User: Which surface of the target does the binder cover?

Advisor: It lies across strands and neighbouring loops of an ASP external chaperone domain-containing protein from Pseudoalteromonas, where hydrophobic and charged side chains mingle. Every structure and outcome here is computed, and none is measured.

User: These are the sequences.

Target: MKSKLIPLLAMVGSLYAVQASAQTVHEATPVTSDSGVTVNVNGKDYVLVAAKSDKELVTGAALVDIKTDETIVLTGELVVELESLIDAQEFAQANQLNLIYVRGNRAIFQADANVALHTFKAQVARLNGVVNTQIGFNLEGLEAE

Starting binder: SLAEELARKFRLSPESEAYLERIEKARREGDRKKVKKIIGGISEEQFEDMVNNFRRVVPGISEEEARKFAMRMINLAAIGENQ

A model of the two together, with the target as the first chain:
């Protein structure tokens, strides 16, 4: 059995609900989906709440872990592991990427505003010299001030 | 950016390096609960040490910017494949 959230918003204006409920109760089961779109981020499934498509997987999007109900928030960053001989600054220039930070072989690139991060990740992952690509998010309890 | 140049060109304190390595190891092992525990349990002393890395290199850096960069370094160490 699927867990469902009841859309309380839909019933706010229903001062006449008693009469309509009597009719509706005999006719229909609520069909409203309150789960949003399931997306896979970095190998784990989340719910992008109230979204209609994964195109809303953008900077600032909040995702809920299916198993734990914990929330993460996308930062708009990609964490990209590069082959050890590749200079991250040269890589960014060659591919017109916005380099934010480098540590060892891992580099952080910032997506443009409103870019679907799943799409951006896929585009970067195909570039020569990329070993691995992860979508960046704020961990619970470690929010920037 | 300044933050990018700092990240490329300076060395963290031994304490900060060890802290990040603990996170990175837990991440590589796929132990997401341990990653969250290490980060959520960070002591004020350890976080201040992380922040001080930037104070040493960039005189006059604002407290807010130094804290933001420290949080970014921790987040970078933690982000990885979820299994």

Each variant is built on and compared with the reference, the best design so far. What do Arg8Lys and Glu81Asp do in the binder's loops?

Advisor: Predicted affinity rises, and this becomes the reference. Lys8 keeps the salt bridge to target Asp87 but leaves Gln89. The shorter Asp81 hydrogen-bonds to target Asn132 and Gln134, where Glu81 had a backbone hydrogen bond with Gln134. The binder also shifts, and neither substitution can be credited alone.

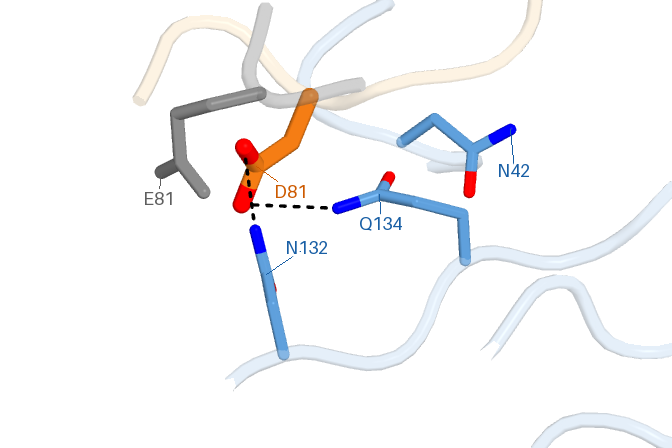
Glu81Asp beside target Asn42, Asn132 and Gln134, with the old side chain gray, the new one orange and target residues blue. Each close-up shows one of several predicted models, with close polar atoms joined by dashes; the description keeps to bonds found in a majority of the models.

User: What about Asn82Lys, in the end loop?

Advisor: The predicted effect is negative. Asn82 grazes target Asn42 and Gly43, and lysine only Asn42. The binder moves, separating its Leu76 from target Val102, which may be the greater cost.

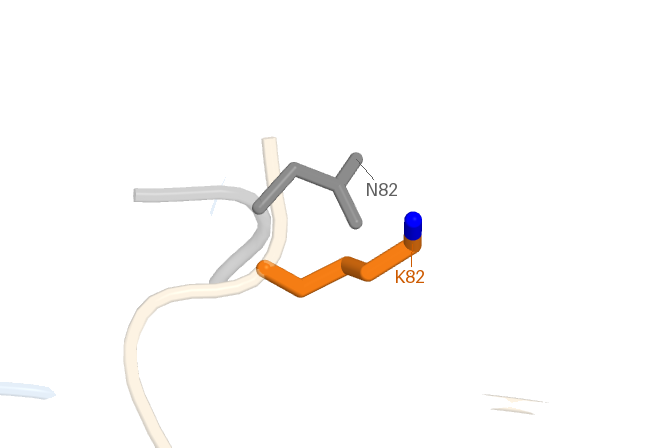
Asn82Lys, with no target residue close enough to draw.

User: Glu17Arg and Glu24Asp in helix 1, with Ile39Gln in helix 2?

Advisor: Predicted affinity falls sharply, and the binder has no reliable placement. Both glutamates form salt bridges with target Arg103 in the reference, and Ile39 rests against target Leu142. Charge reversal, shorter reach and lost hydrophobic contact could each contribute.

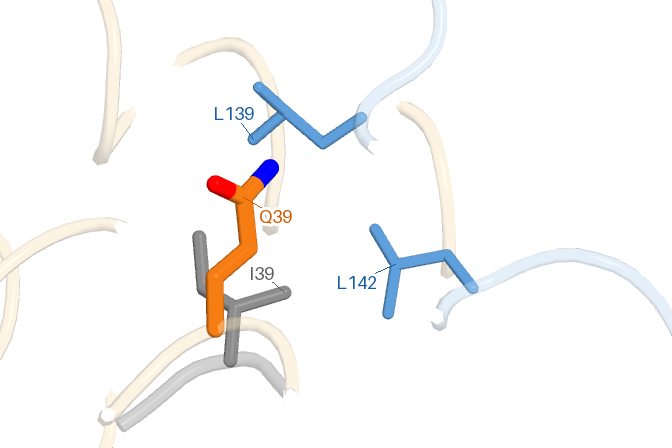
Ile39Gln near target Leu139 and Leu142.

User: Lys36Trp with Arg72Met?

Advisor: These are expected to hurt badly, leaving the binding position uncertain. Lys36 pairs with target Glu70, though near the like-charged Lys44. Arg72, in helix 4, pairs with target Glu77 and lies against Ile100 and Ile108. Neutral replacements cannot keep either salt bridge.

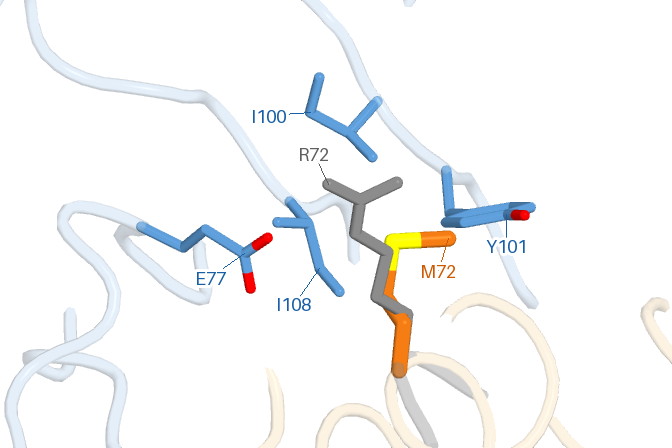
Arg72Met near target Glu77, Ile100, Tyr101 and Ile108.

User: Asp31Tyr, in a loop?

Advisor: The predicted effect is strongly negative, with no dependable docking. Asp31 has no steady target contact, so the interface does not explain this.

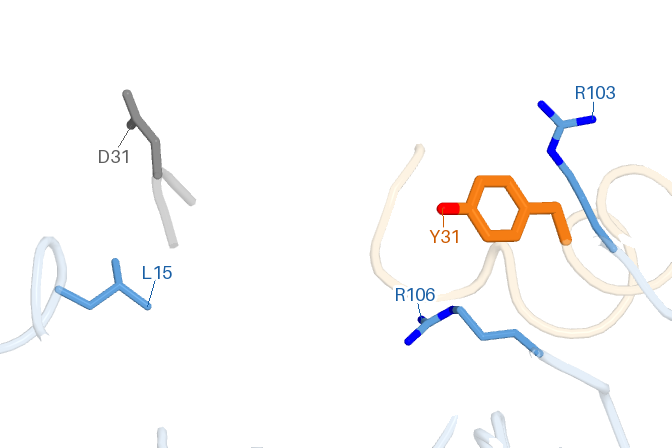
Asp31Tyr with target Leu15, Arg103 and Arg106.

User: Ala3Glu with Arg72Ile?

Advisor: Predicted affinity falls steeply, and no arrangement is trustworthy. Ala3 only brushes target Ile100 and Tyr101. Isoleucine, like methionine, cannot pair with target Glu77, a plausible cause, though the added charge at binder position 3 may also matter.

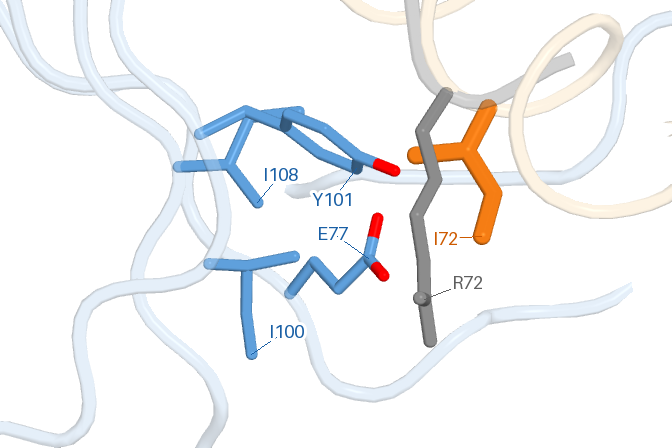
Arg72Ile beside target Glu77, Ile100, Tyr101 and Ile108.

User: Lys8Glu, Leu20Met and Phe69Leu?

Advisor: Together they are expected to hurt greatly, and the complex is unresolved. Glu8 would put an acid where lysine pairs with target Asp87. Repulsion seems likely, but Leu20's contact with target Arg103 and Phe69's light touch on Tyr101 are also at stake.

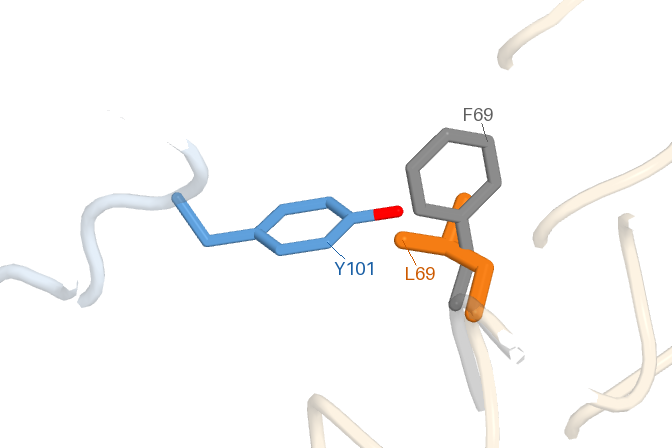
Phe69Leu near target Tyr101.

User: Lys9Asn in the first loop, with Leu76Ile in helix 4?

Advisor: The predicted effect is positive, and both carry forward. Ile76 keeps leucine's contacts with target Val102, Arg103, Arg106, Ala107 and Ile108, including the backbone hydrogen bond to Arg106, and adds Tyr101. Binder Asn82 gains target Lys44 as the binder shifts. Isoleucine's branching may fit this patch better, but Asn9 cannot be excluded, although neither it nor Lys9 holds a steady contact.

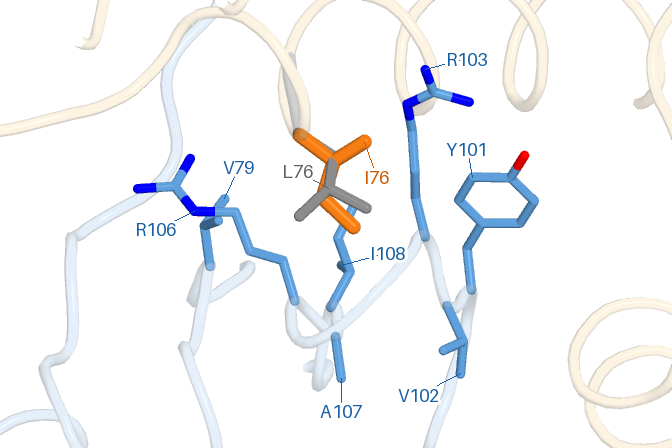
Leu76Ile among target Val79, Tyr101, Val102, Arg103, Arg106, Ala107 and Ile108.

User: Ile39Val on its own?

Advisor: Predicted affinity rises, making this the reference. By this stage Ile39 only skims target Leu139 and Leu142, whereas valine settles against both. Dropping a carbon while staying hydrophobic may let helix 2 sit closer.

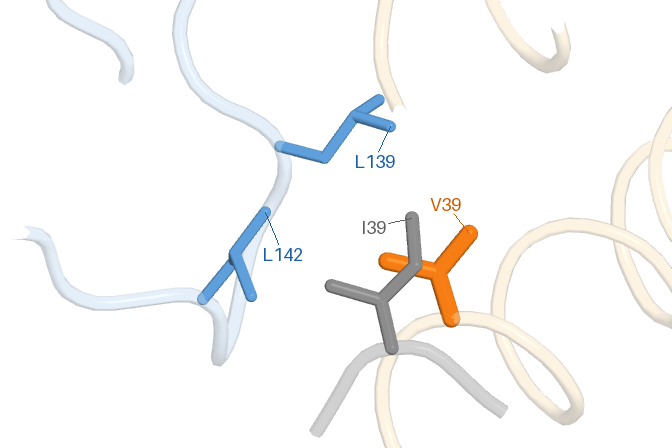
Ile39Val beside target Leu139 and Leu142.

User: Arg67Val and Ala78Val, both in helix 4?

Advisor: The predicted effect is large and negative. Val67 trades a faint contact with target Ala144 for Leu8, and Val78 presses on Leu139, which alanine only grazes. The binder shifts toward target Leu5 and Leu9, losing its Ile76 contact with Val102 and Asp81 hydrogen bond to Gln134. The added hydrophobic contacts apparently do not compensate.

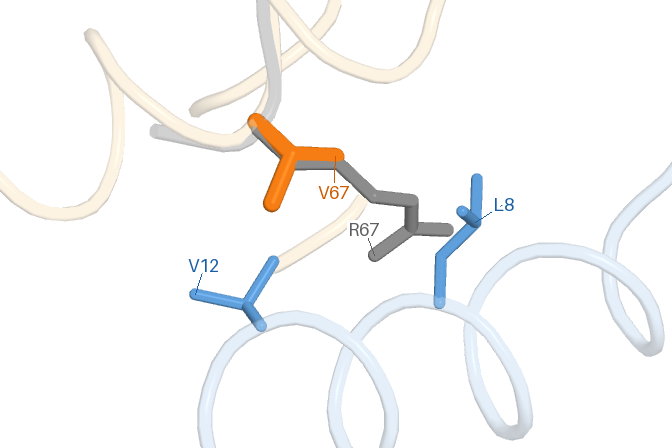
Arg67Val near target Leu8 and Val12.

User: Lys36Asn, in helix 2?

Advisor: It is expected to hurt severely. Lys36 now forms salt bridges with target Glu70 and Glu140, while the short, neutral asparagine merely brushes Lys44. Binder Arg72 also leaves target Ile100. This suggests a need for positive charge here, consistent with the Lys36Trp variant.

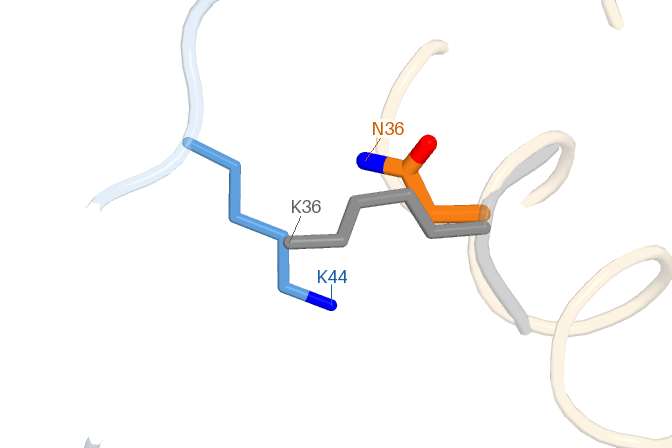
Lys36Asn near target Lys44.

User: Glu5Pro, Met73Ala and Asn82Glu?

Advisor: Predicted affinity rises, and all three join the reference. Position 5 stays without steady contact, and Ala73 touches target Tyr101 as methionine does. Glu82 keeps the backbone hydrogen bond to target Asn42 and contact with Lys44, whose charge may suit an acid, but loses the hydrogen bond to Tyr46. Binder Leu6 gains a backbone hydrogen bond with target Val102, while Asp81 loses its bond to Gln134. The credit cannot be divided.

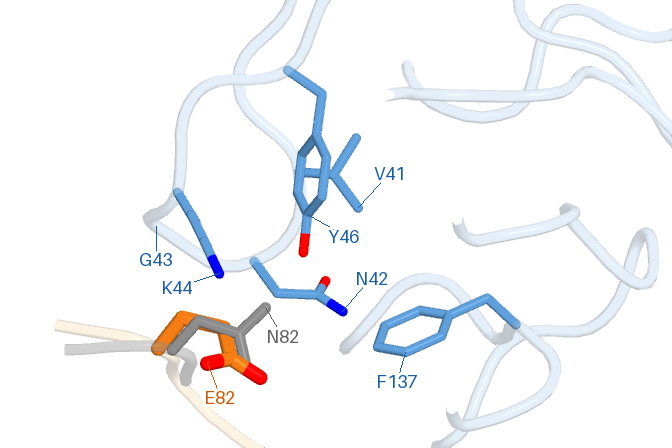
Asn82Glu beside target Asn42, Gly43, Lys44 and Tyr46.

User: Glu17Arg, this time with Ile42Leu?

Advisor: The predicted effect is negative. Arg17 gives up the salt bridge to target Arg103 and hardly meets it, as like charges would suggest. Leu42 adds only a faint loop contact with target Leu142, and binder Leu6 loses its backbone bond to Val102.

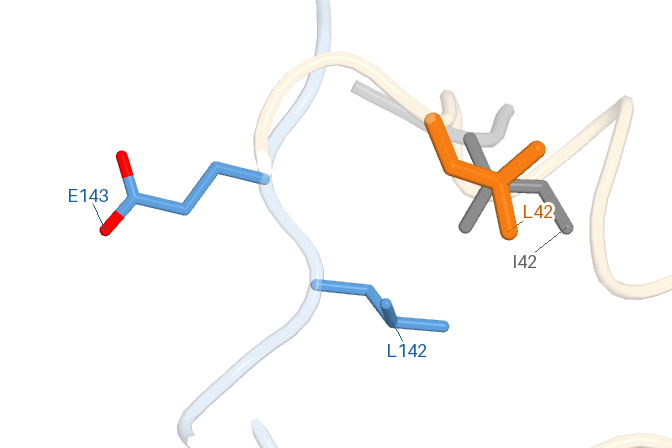
Ile42Leu near target Leu142 and Glu143.

User: Arg27Tyr, in helix 1?

Advisor: Predicted affinity falls a long way. Arg27 lies against target Arg106 despite their like charges, while tyrosine finds no steady partner. The binder shifts, breaking the salt bridge between its Lys36 and target Glu70. Arginines can stack, so this pairing may help position the helix.

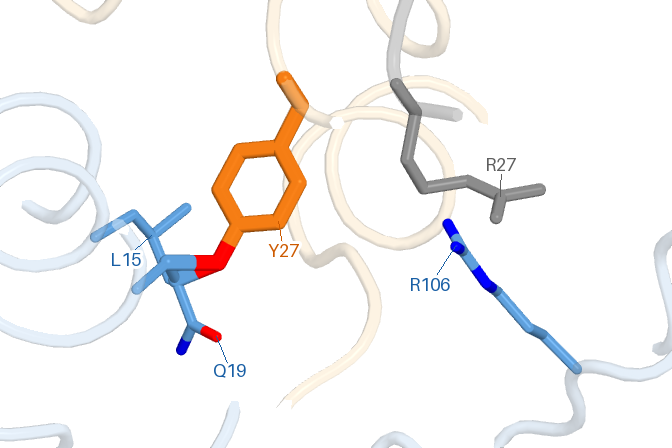
Arg27Tyr with target Leu15, Gln19 and Arg106.

User: Glu17Tyr with Ala77Arg?

Advisor: The pair is expected to hurt heavily, with no credible placement. Tyr17 cannot keep the salt bridge to target Arg103, and Arg77 adds bulk and positive charge where alanine just touches target Arg106. Either could be responsible.

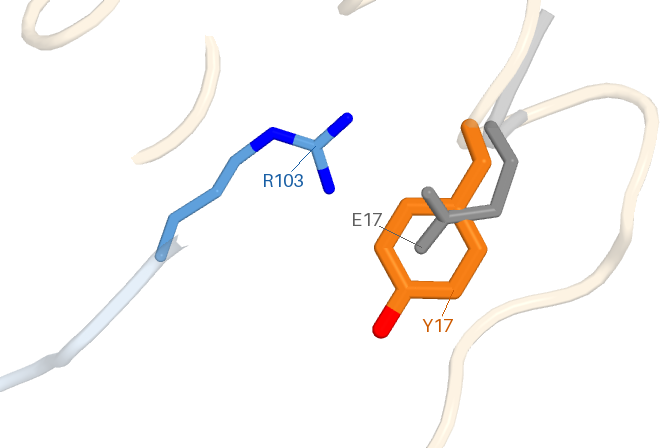
Glu17Tyr near target Arg103.

User: And Ala77Glu, in helix 4?

Advisor: Predicted affinity is essentially unchanged, so the reference stays. Glu77 replaces alanine's light contact with a salt bridge to target Arg103, but binder Glu24 loses its own, and Leu6 loses its backbone bond to target Val102. Gains and losses seem to cancel.

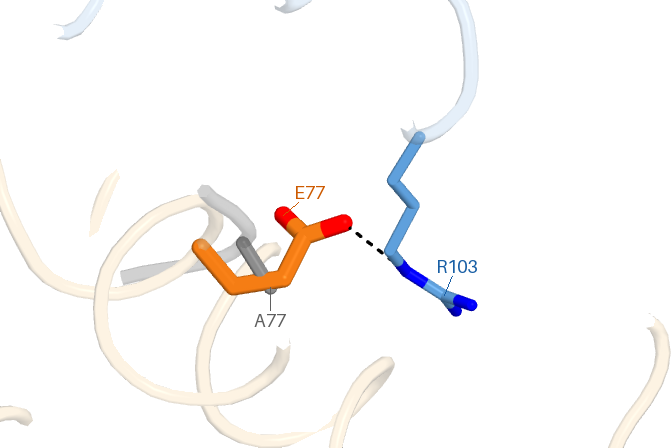
Ala77Glu beside target Arg103.

User: Ala73Asp with Asn75Thr, in the same helix?

Advisor: Predicted affinity falls. Asp73 adds a hydrogen bond to target Tyr101 and a salt bridge to Arg103. However, Thr75 exchanges asparagine's hydrogen bond to the target Phe137 backbone for contact with Ile108. Binder Leu6 and Leu20 also lose their respective links to target Val102 and Arg103, and these losses may outweigh the additions.

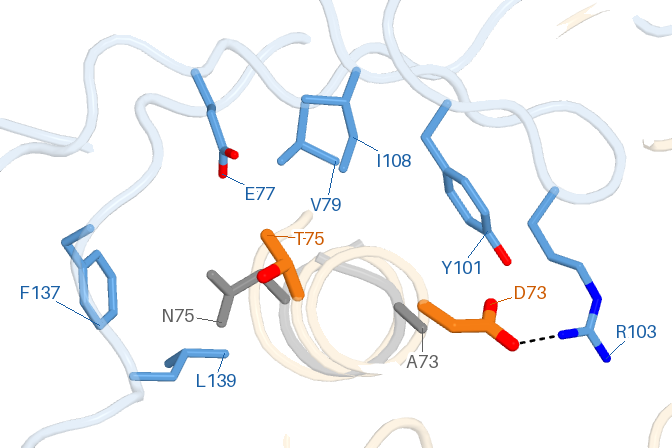
Ala73Asp and Asn75Thr among target Glu77, Tyr101, Arg103, Ile108 and Phe137.

User: Which design is best overall?

Advisor: It carries Glu5Pro, Arg8Lys, Lys9Asn, Ile39Val, Met73Ala, Leu76Ile, Glu81Asp and Asn82Glu. Its predicted affinity is far above the starting binder's, and its interface is confidently modelled.

Final binder: SLAEPLAKNFRLSPESEAYLERIEKARREGDRKKVKKIVGGISEEQFEDMVNNFRRVVPGISEEEARKFAMRAINIAAIGDEQ

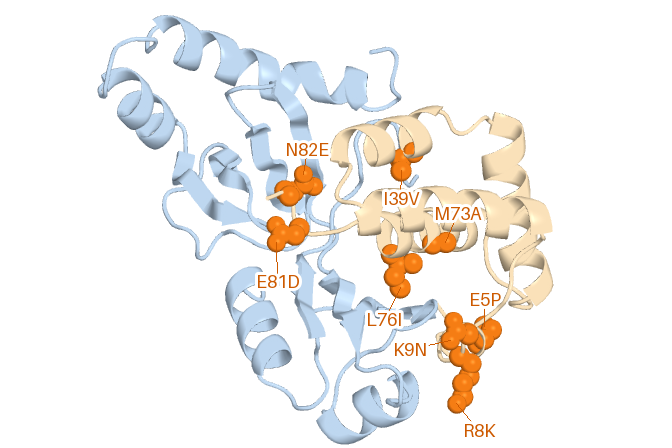
The final complex, with the target pale blue, the binder pale orange and side chains that differ from the start as orange spheres.

User: What does this target want from a binder?

Advisor: The predictions favor a hydrophobic centre with charged partners around it. Binder Ile76 sits among target Tyr101, Val102 and Ile108, supported by Phe69, Ala73 and Ile79. A compact valine at binder position 39 suits target Leu139, the only gain traced to a single substitution. Binder Leu6, Asn9, Asn75 and Glu82 hydrogen-bond to the target's backbone.

Around that centre, they favor binder Lys36 facing target Glu70, Arg27 against target Arg106, and Asp31 retained despite its lack of contacts. Binder Arg72 facing target Glu77, and Glu17 and Glu24 facing target Arg103, also look valuable, though they are only replaced in combinations.

They disfavor removing those charges, lysine at binder position 82, and probably an acid at position 8. Extra acids facing target Arg103 bring no predicted gain, and new contacts that displace the binder can cost more than they add.